The target is a carrier domain-containing protein from Sphingomonadales.

Target sequence: MTDKENRLPPTEWPPLPQPGMIEEILDIIAHEAKLDRAALVPGATMESLGIPSLDMVEILFEVEERFGIYVPMGEEMVDTVYLHDLIRVLADQMEPK

Starting minibinder sequence: SSLSKKEIIKIIRELRTDMEQLAEILFSLFKEAKNLKGEDGGEKEEILEMLEIMKKALRAIHRAIKALKKEAEQ

Modelled complex:
Amino acid sequence: MTDKENRLPPTEWPPLPQPGMIEEILDIIAHEAKLDRAALVPGATMESLGIPSLDMVEILFEVEERFGIYVPMGEEMVDTVYLHDLIRVLADQMEPK
Amino acid sequence: SSLSKKEIIKIIRELRTDMEQLAEILFSLFKEAKNLKGEDGGEKEEILEMLEIMKKALRAIHRAIKALKKEAEQ
């Protein structure tokens, strides 16, 4: 049993290396998935957002290109439940400046 | 000689269809990997490796589409 299976929905975003980076990522998601920006809260489940497979792939690639990172399809990516978790996986690939 | 704008647009549409199909397969495998909780024997690891290969293929297609769009805009 992992912490993610028994935890309350997150209410805050994970730390990111630069101010405003979270807004850039959420803008990419909202644009590519055609979602209301207001729906993109830390505790939203990936399931409830219902992002189509192609949109999800394009979001991932756009984030990788925008920030110059590579996000492996590892266990952390597979185990995402909340939008917060996805942001953390992306943030883990970003180096502090 | 070089491809016409019409030919480039047709190729872009075909690649987007392929990309959509591959993305659906990738997420089917993704869902399967999520269901292998507390597993055993490297089965989840093998699926994760397949996911990585498919992601790289999808990324190559995505980049090809972007390059073709740029070519068509000239």
């Amino acid at each position: 049993m992992t912490d993610k299976e028994n935890r309350l929905p997150p209410t805050e975003w994970p730390p990111l290396p630069q101010p405003g980076m979270i807004e850039e990522i959420l803008d990419i998601i909202a644009h590519e998935a055609k979602l209301d920006r207001a729906a993109l809260v830390p505790g939203a489940t990936m399931e409830s957002l219902g992002i189509p497979s192609l949109d999800m792939v394009e979001i991932l690639f756009e984030v990788e290109e925008r920030f110059g990172i590579y996000v492996p399809m590892g266990e952390e990516m597979v185990d995402t439940v909340y939008l917060h978790d996805l942001i953390r996986v992306l943030a883990d690939q970003m180096e502090p400046k | 000689s070089s491809l016409s704008k019409k030919e480039i647009i047709k190729i872009i549409r075909e690649l987007r269809t392929d990309m959509e199909q591959l993305a659906e397969i990738l997420f089917s495998l993704f869902k399967e990997a999520k269901n292998l909780k507390g597993e055993d024997g490297g089965e989840k690891e093998e699926i994760l490796e397949m996911l990585e290969i498919m992601k790289k293929a999808l990324r190559a297609i995505h980049r090809a589409i972007k390059a073709l769009k740029k070519e068509a805009e000239q």

All structures and binding outcomes here come from predictions of the interface, and none has been tested by experiment.

The first variant changes the binder's Glu20 to Lys, in helix 1, where the glutamate packs against the target's Leu54. It is predicted to bind far more weakly than its parent, the best design so far, which here is the starting sequence. No reliable complex emerges, so there are no contacts to explain the loss.

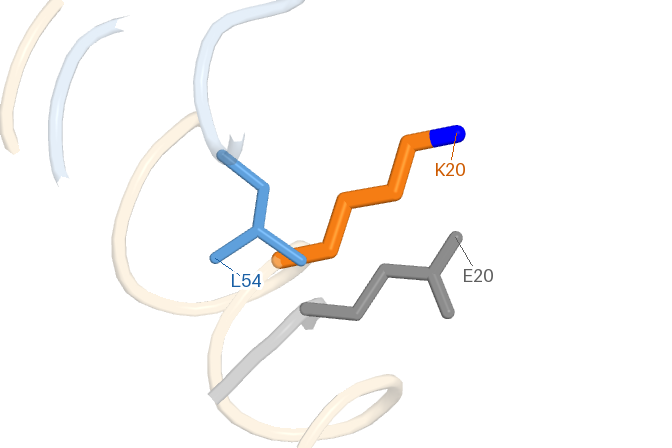
Glu20 to Lys beside the target's Leu54, with the old side chain in gray, the new one in orange and the target in blue. Throughout, dashed lines are the polar contacts of just the one model drawn; the discussion ignores those that don't recur across predictions.

The next variant combines Phe27 to Ile, Leu48 to Phe, Glu52 to Tyr and Lys56 to Gly. On the target, Phe27 lies against Ser53 and Met56, Leu48 covers Gly74 and Val78, Glu52 hydrogen-bonds to Tyr70 and the Met73 backbone, and Lys56 grazes Tyr70. Predicted binding is weaker. Ile27 keeps only Ser53, and the other new residues make no lasting contact. The thinner interface probably accounts for the result, though no single mutation can be blamed.

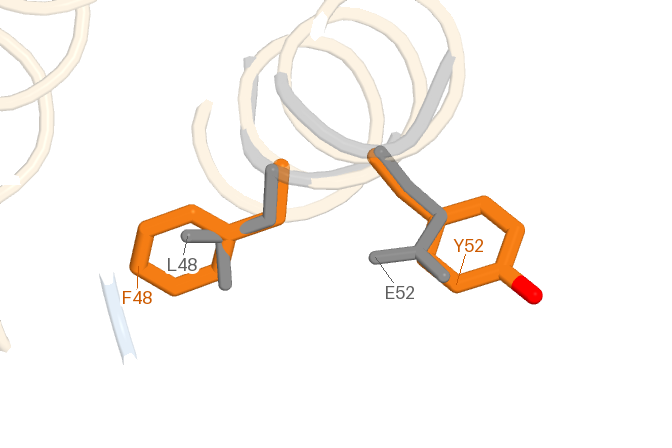
Leu48 to Phe and Glu52 to Tyr, with the old binder laid onto the new pose and no target residue near enough to draw.

Phe27 to Arg comes with three exchanges in helix 2: Lys55 to Arg, Arg59 to Lys and Arg63 to Lys. Lys55 lies across the target's Leu60, Phe61, Tyr70 and Met73, pairs with Glu64 and hydrogen-bonds to the Val71 backbone. Arg59 also meets Phe61 and Glu64, while Arg63 brushes Glu65. This variant is predicted to bind far more weakly. Both new lysines form salt bridges with the target's Glu65, but the pose shifts, Arg27 hardly reaches Ser53, and the binder's Phe30 leaves Met77 and Val78. Extra charge pairs apparently cannot replace that nonpolar packing.

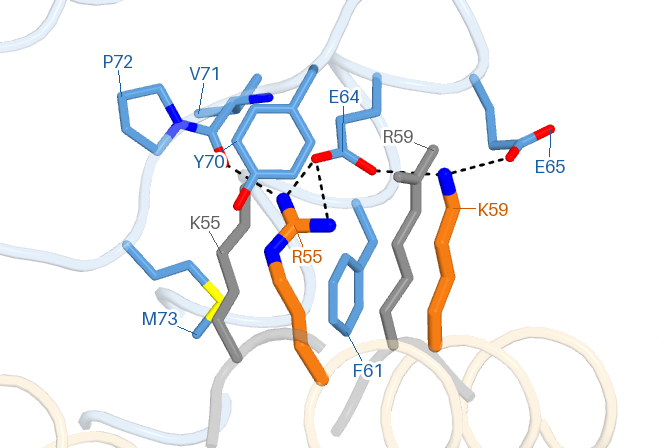
Lys55 to Arg and Arg59 to Lys among target residues including Phe61, Glu64, Glu65 and Tyr70.

Another variant carries Arg16 to Glu, Phe27 to Leu, Leu51 to Tyr and Arg59 to Phe. In the parent, Arg16 and Arg59 form salt bridges with the target's Glu58 and Glu64, Phe27 covers Ser53 and Met56, and Leu51 touches Met73. The prediction is for much weaker binding, with no dependable pose. Removing two positive charges and adding a negative one plausibly suits this acidic surface poorly, although the packing changes could matter too.

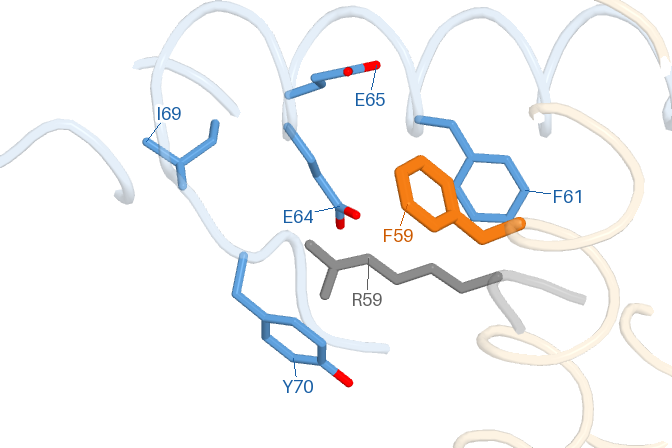
Arg59 to Phe near the target's Phe61, Glu64, Glu65, Ile69 and Tyr70.

Arg16 to Glu is then combined with Ala23 to Gln, Ala33 to Met and Lys66 to Asn. The two alanines sit against the target's Ser53 and Val78, and Lys66 pairs with its Glu62 and Glu65. This design is expected to bind far more weakly. Gln23 gains a hydrogen bond to the target's Leu54 backbone and Met33 reaches Glu75, but the salt bridges from binder positions 16 and 66 vanish, as does the one from Lys44 to the target's Asp79. Lost charge pairing is a likely contributor.

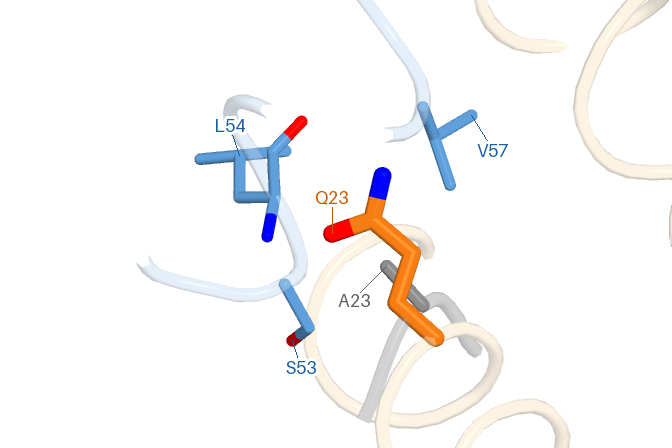
Ala23 to Gln beside the target's Ser53, Leu54 and Val57.

Glu52 to Gln, on its own, removes the charge from a helix 2 residue that bonds to the target's Tyr70 and Met73 backbone. The variant is predicted to bind more weakly. Gln52 keeps the backbone bond and packs on Pro72 and Met73, but lets go of Tyr70. Farther off, the binder's Lys34 loses its bond to the target's Thr80 backbone, so the cost may come from a wider adjustment of the interface.

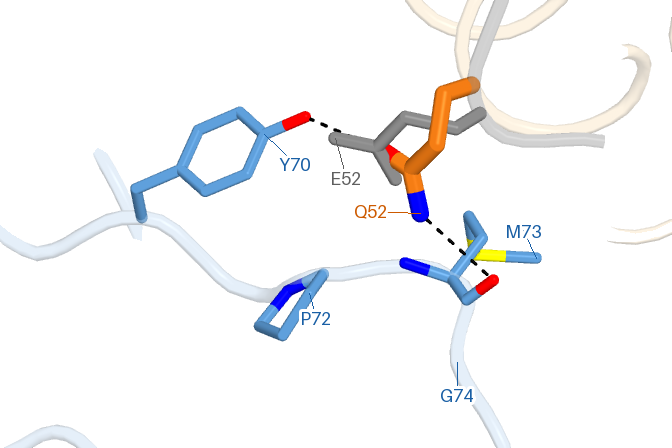
Glu52 to Gln beside the target's Tyr70, Pro72, Met73 and Gly74.

Arg16 to Asn, Phe27 to Tyr, Lys55 to Trp and His62 to Trp are made together. They replace the partner of the target's Glu58, the ring over Ser53 and Met56, the lysine reaching from Leu60 to Met73, and a histidine resting on Phe61. Modelled binding is far weaker. The pose shifts: Asn16 holds nothing, Trp55 touches only the target's Val57 and Met73, and the binder's Met19 comes off Leu54 and Phe61. Added bulk may unseat the helices, but the individual effects cannot be separated.

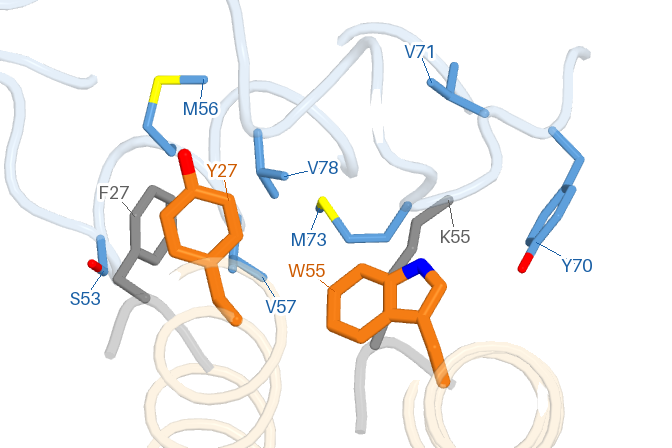
Lys55 to Trp and Phe27 to Tyr with target residues including Ser53, Met56, Val57 and Met73.

Leu26 to Met alters a helix 1 residue that only skims the target's Met73. This variant is predicted to bind more tightly, and it becomes the parent. Met26 makes just a glancing contact with the target's Val57, so the contacts do not explain the gain. A flexible, unbranched side chain may simply settle more easily beside this nonpolar patch.

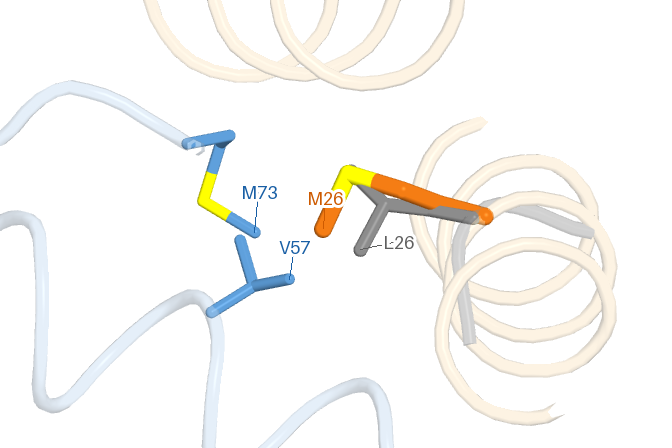
Leu26 to Met near the target's Val57 and Met73.

On that parent, a variant makes Lys34 to Ala, Lys44 to Arg, Leu51 to Ile and Leu58 to Phe. On the target, Lys34 bonds to the backbone of Val78 and Thr80, Lys44 meets Glu75 and Asp79, Leu51 touches Met73, and Leu58 sits on Val57 and Phe61. Predicted binding falls sharply, and no trustworthy pose is found. Alanine cannot make the lysine's hydrogen bonds and a ring at 58 could crowd the interface, but neither explanation is tested alone.

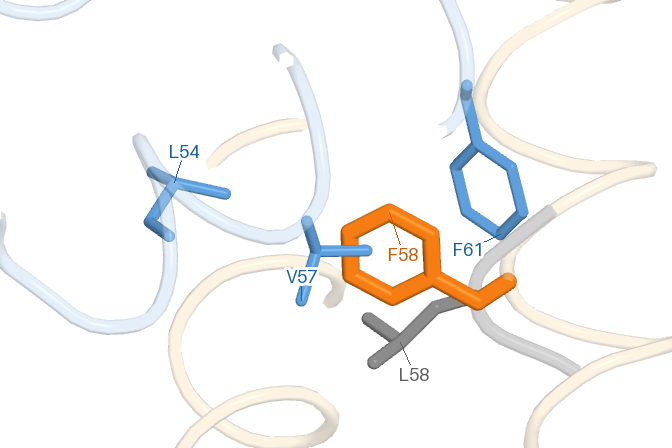
Leu58 to Phe near the target's Leu54, Val57 and Phe61.

Glu24 to Ala trims a helix 1 side chain that scarcely touches the target's Ser53. It is predicted to bind about as tightly as the parent, which stays in place. Ala24 has the same faint contact, suggesting that the carboxylate contributes little.

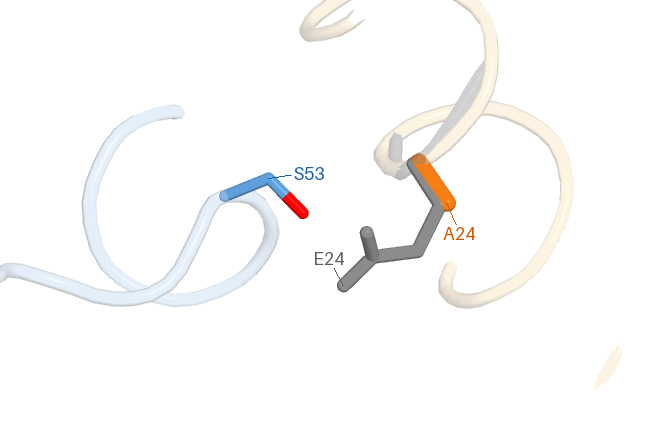
Glu24 to Ala near the target's Ser53.

Leu48 to Tyr puts a ring where the binder's leucine covers the target's Gly74, Glu75 and Val78. Predicted binding is essentially unchanged, and the mutation is not kept. Tyr48 covers the same residues, while the binder's Lys44 loses its hold on Glu75 and Asp79. The site seems to accept a larger side chain without rewarding it.

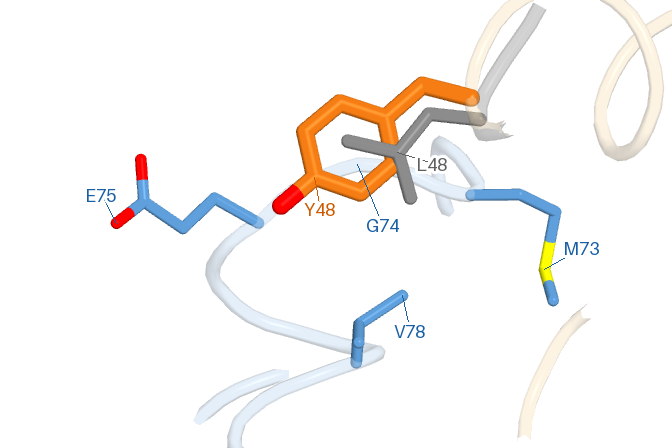
Leu48 to Tyr against the target's Met73, Gly74, Glu75 and Val78.

Arg63 to Lys retains the charge at a helix 2 position in marginal contact with the target's Glu65. The swap makes no appreciable difference to predicted binding and is left behind. Lys63 finds no stable partner, consistent with a position outside the working interface.

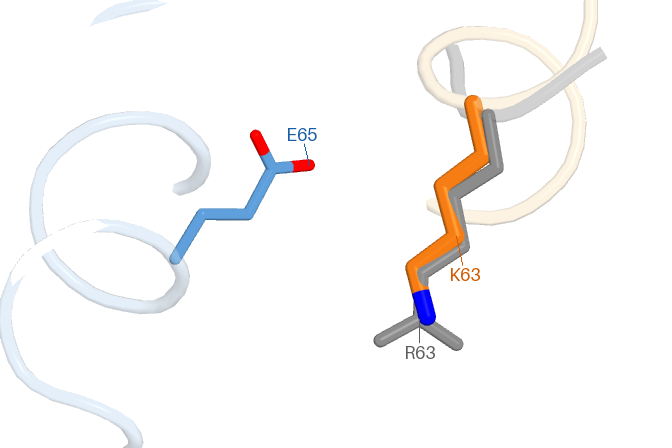
Arg63 to Lys near the target's Glu65.

Glu24 to Thr places a short, branched side chain where the glutamate brushes the target's Ser53. The variant is expected to bind much like the parent and is not adopted. Thr24 also just grazes Ser53, so shape seems to matter little here.

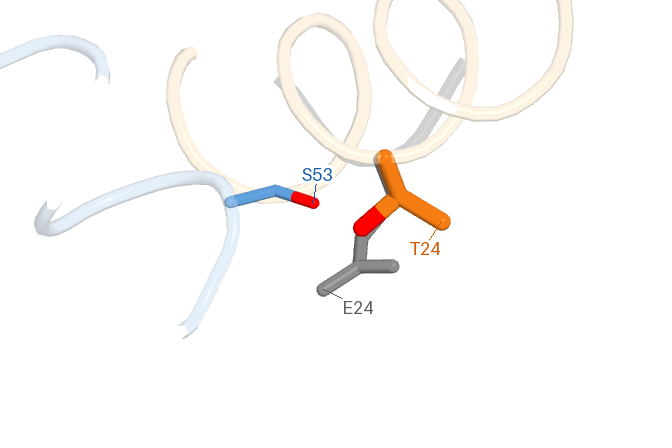
Glu24 to Thr near the target's Ser53.

His62 to Trp, now alone, enlarges the helix 2 ring resting on the target's Phe61. The result is predicted to bind more tightly and takes over as parent. Trp62 keeps Phe61 and extends onto the target's Glu62 and Glu65. The broader ring probably buries enough extra surface to outweigh the lost salt bridge between the binder's Lys66 and the target's Glu62. Its earlier companions evidently masked a useful mutation.

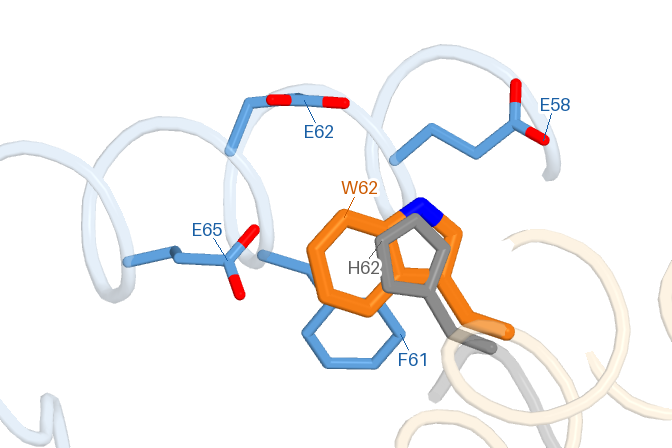
His62 to Trp with the target's Glu58, Phe61, Glu62 and Glu65.

Glu24 to Arg reverses the charge of the residue skirting the target's Ser53. Computed binding stays level, so the parent is retained. Arg24 barely reaches Ser53 and finds no acidic partner, which suggests that positive charge does little without a carboxylate in reach.

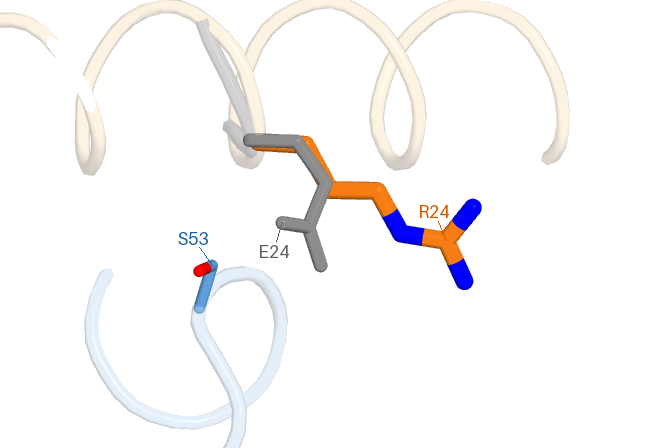
Glu24 to Arg near the target's Ser53.

Leu48 to Lys introduces a charge where the leucine packs on the target's Gly74 and Val78. This variant is predicted to bind more weakly. Lys48 leaves both residues and only skims Met73, while the binder's Lys34 and Lys44 lose their bonds to the target's Thr80 and Asp79. Since tyrosine is tolerated, the likely requirement is a largely nonpolar side chain that stays seated on this patch.

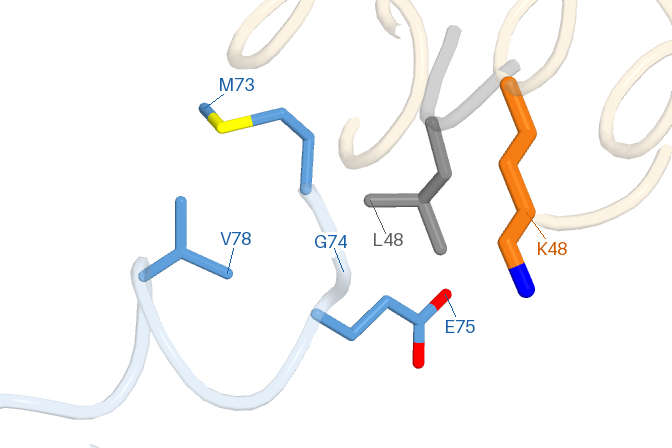
Leu48 to Lys near the target's Met73, Gly74, Glu75 and Val78.

Lys37 to Pro falls in the loop between the binder's helices, where the lysine has no persistent target contact. Predicted binding holds steady, and the parent is unchanged. Pro37 also stays clear of the target, and the loop appears to tolerate its rigidity.

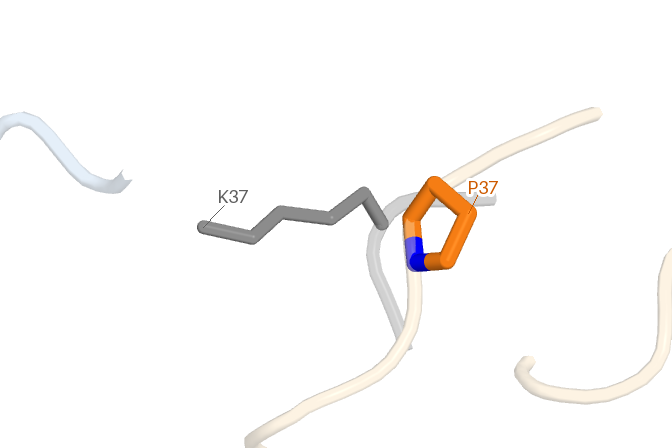
Lys37 to Pro, with no target residue close enough to draw.

A further variant combines Glu20 to Lys, Lys44 to Arg, Lys55 to Phe and Lys70 to Arg. Glu20 now barely meets the target's Leu54, Lys44 contacts Glu75 and Asp79, Lys55 has its packing and its bonds to Glu64 and Val71, and Lys70 is free of the target. The combination is predicted to bind more tightly, and all four mutations pass into the new parent.

Lys20 packs on the target's Leu54, Arg44 pairs with both Glu75 and Asp79, and Arg70 remains free. Phe55 gives up the lysine's polar bonds and lies against the target's Leu60, Phe61, Val71 and Met73. That mostly nonpolar site plausibly suits a phenyl ring, but the credit belongs to the set. Glu20 to Lys was very costly alone in the starting design, so its effect appears to depend on the surrounding sequence.

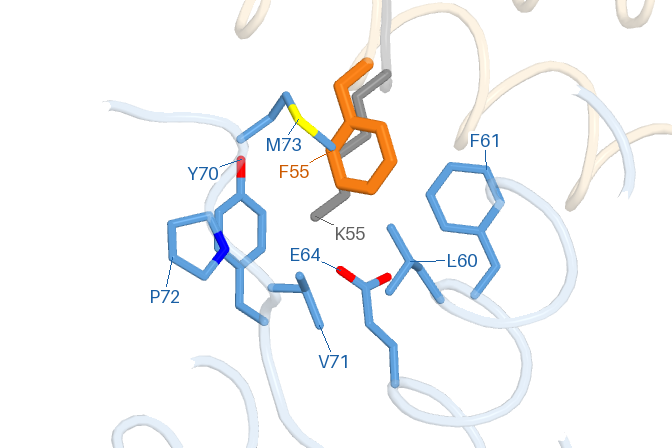
Lys55 to Phe among target residues including Leu60, Phe61, Val71 and Met73.

Glu52 to Arg reverses the charge of the residue bonded to the target's Tyr70 and Met73 backbone. The variant is predicted to bind about as tightly as the parent and is not carried forward. Arg52 loses both bonds and merely brushes Met73. The contacts do not show why this costs so little when glutamine was unfavorable earlier, though the binder's Arg59 now packs on Tyr70 and may compensate.

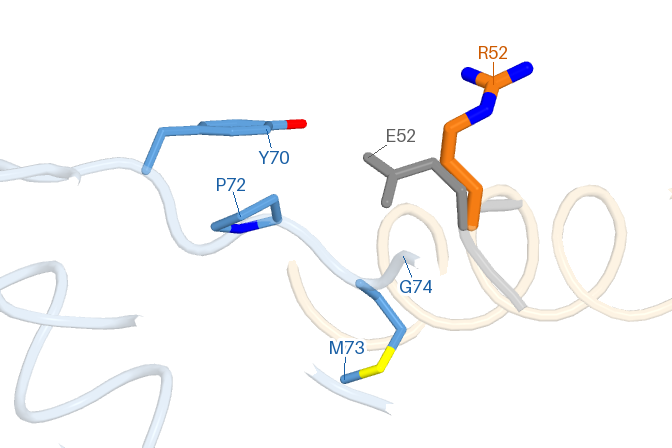
Glu52 to Arg near the target's Tyr70, Pro72, Met73 and Gly74.

The best design overall carries Glu20 to Lys, Leu26 to Met, Lys44 to Arg, Lys55 to Phe, His62 to Trp and Lys70 to Arg. It has a confidently modelled interface and is predicted to bind far more tightly than the starting design.

Final sequence: SSLSKKEIIKIIRELRTDMKQLAEIMFSLFKEAKNLKGEDGGEREEILEMLEIMFKALRAIWRAIKALKREAEQ

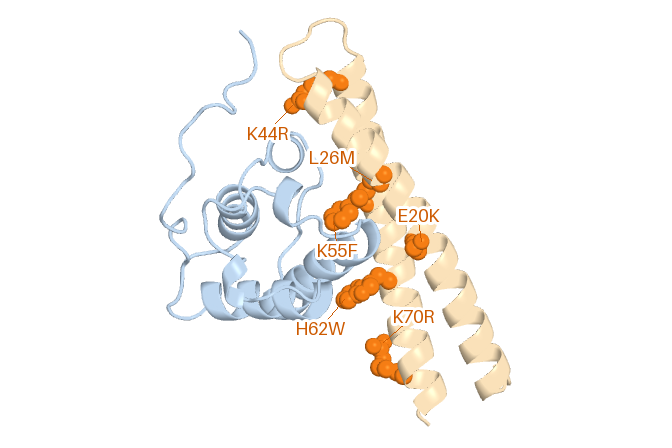
The final complex, with the target in pale blue, the binder in pale orange and the side chains that differ from the start as orange spheres.

The predictions favor a binder that covers two nonpolar areas of this target. Around the target's Leu54, Val57, Leu60 and Phe61, the binder uses Met19, Phe55, Leu58 and Trp62. Along the target's Met73, Gly74, Met77 and Val78, it uses Met26, Phe30 and Leu48, while Phe27 covers Ser53, Met56 and Val57. Methionine at 26 and tryptophan at 62 are the only gains shown by single mutations. Position 48 accepts leucine or tyrosine.

Around that core, the predictions favor basic side chains within reach of the target's acids: Arg16 for Glu58, Arg44 for Glu75 and Asp79, Arg59 for Glu64, and Lys66 for Glu65. The binder's Lys34 and Glu52 add hydrogen bonds to the target's backbone, though Glu52 looks dispensable in the final design. Binder positions 24, 37 and 63 are indifferent to the single mutations tried.

The predictions argue against lysine at 48 and, in the starting background, against glutamine at 52 or Lys20 on its own. Every variant that replaces Arg16 or Phe27 is also predicted to bind more weakly, always alongside other mutations, so keeping both is the cautious choice.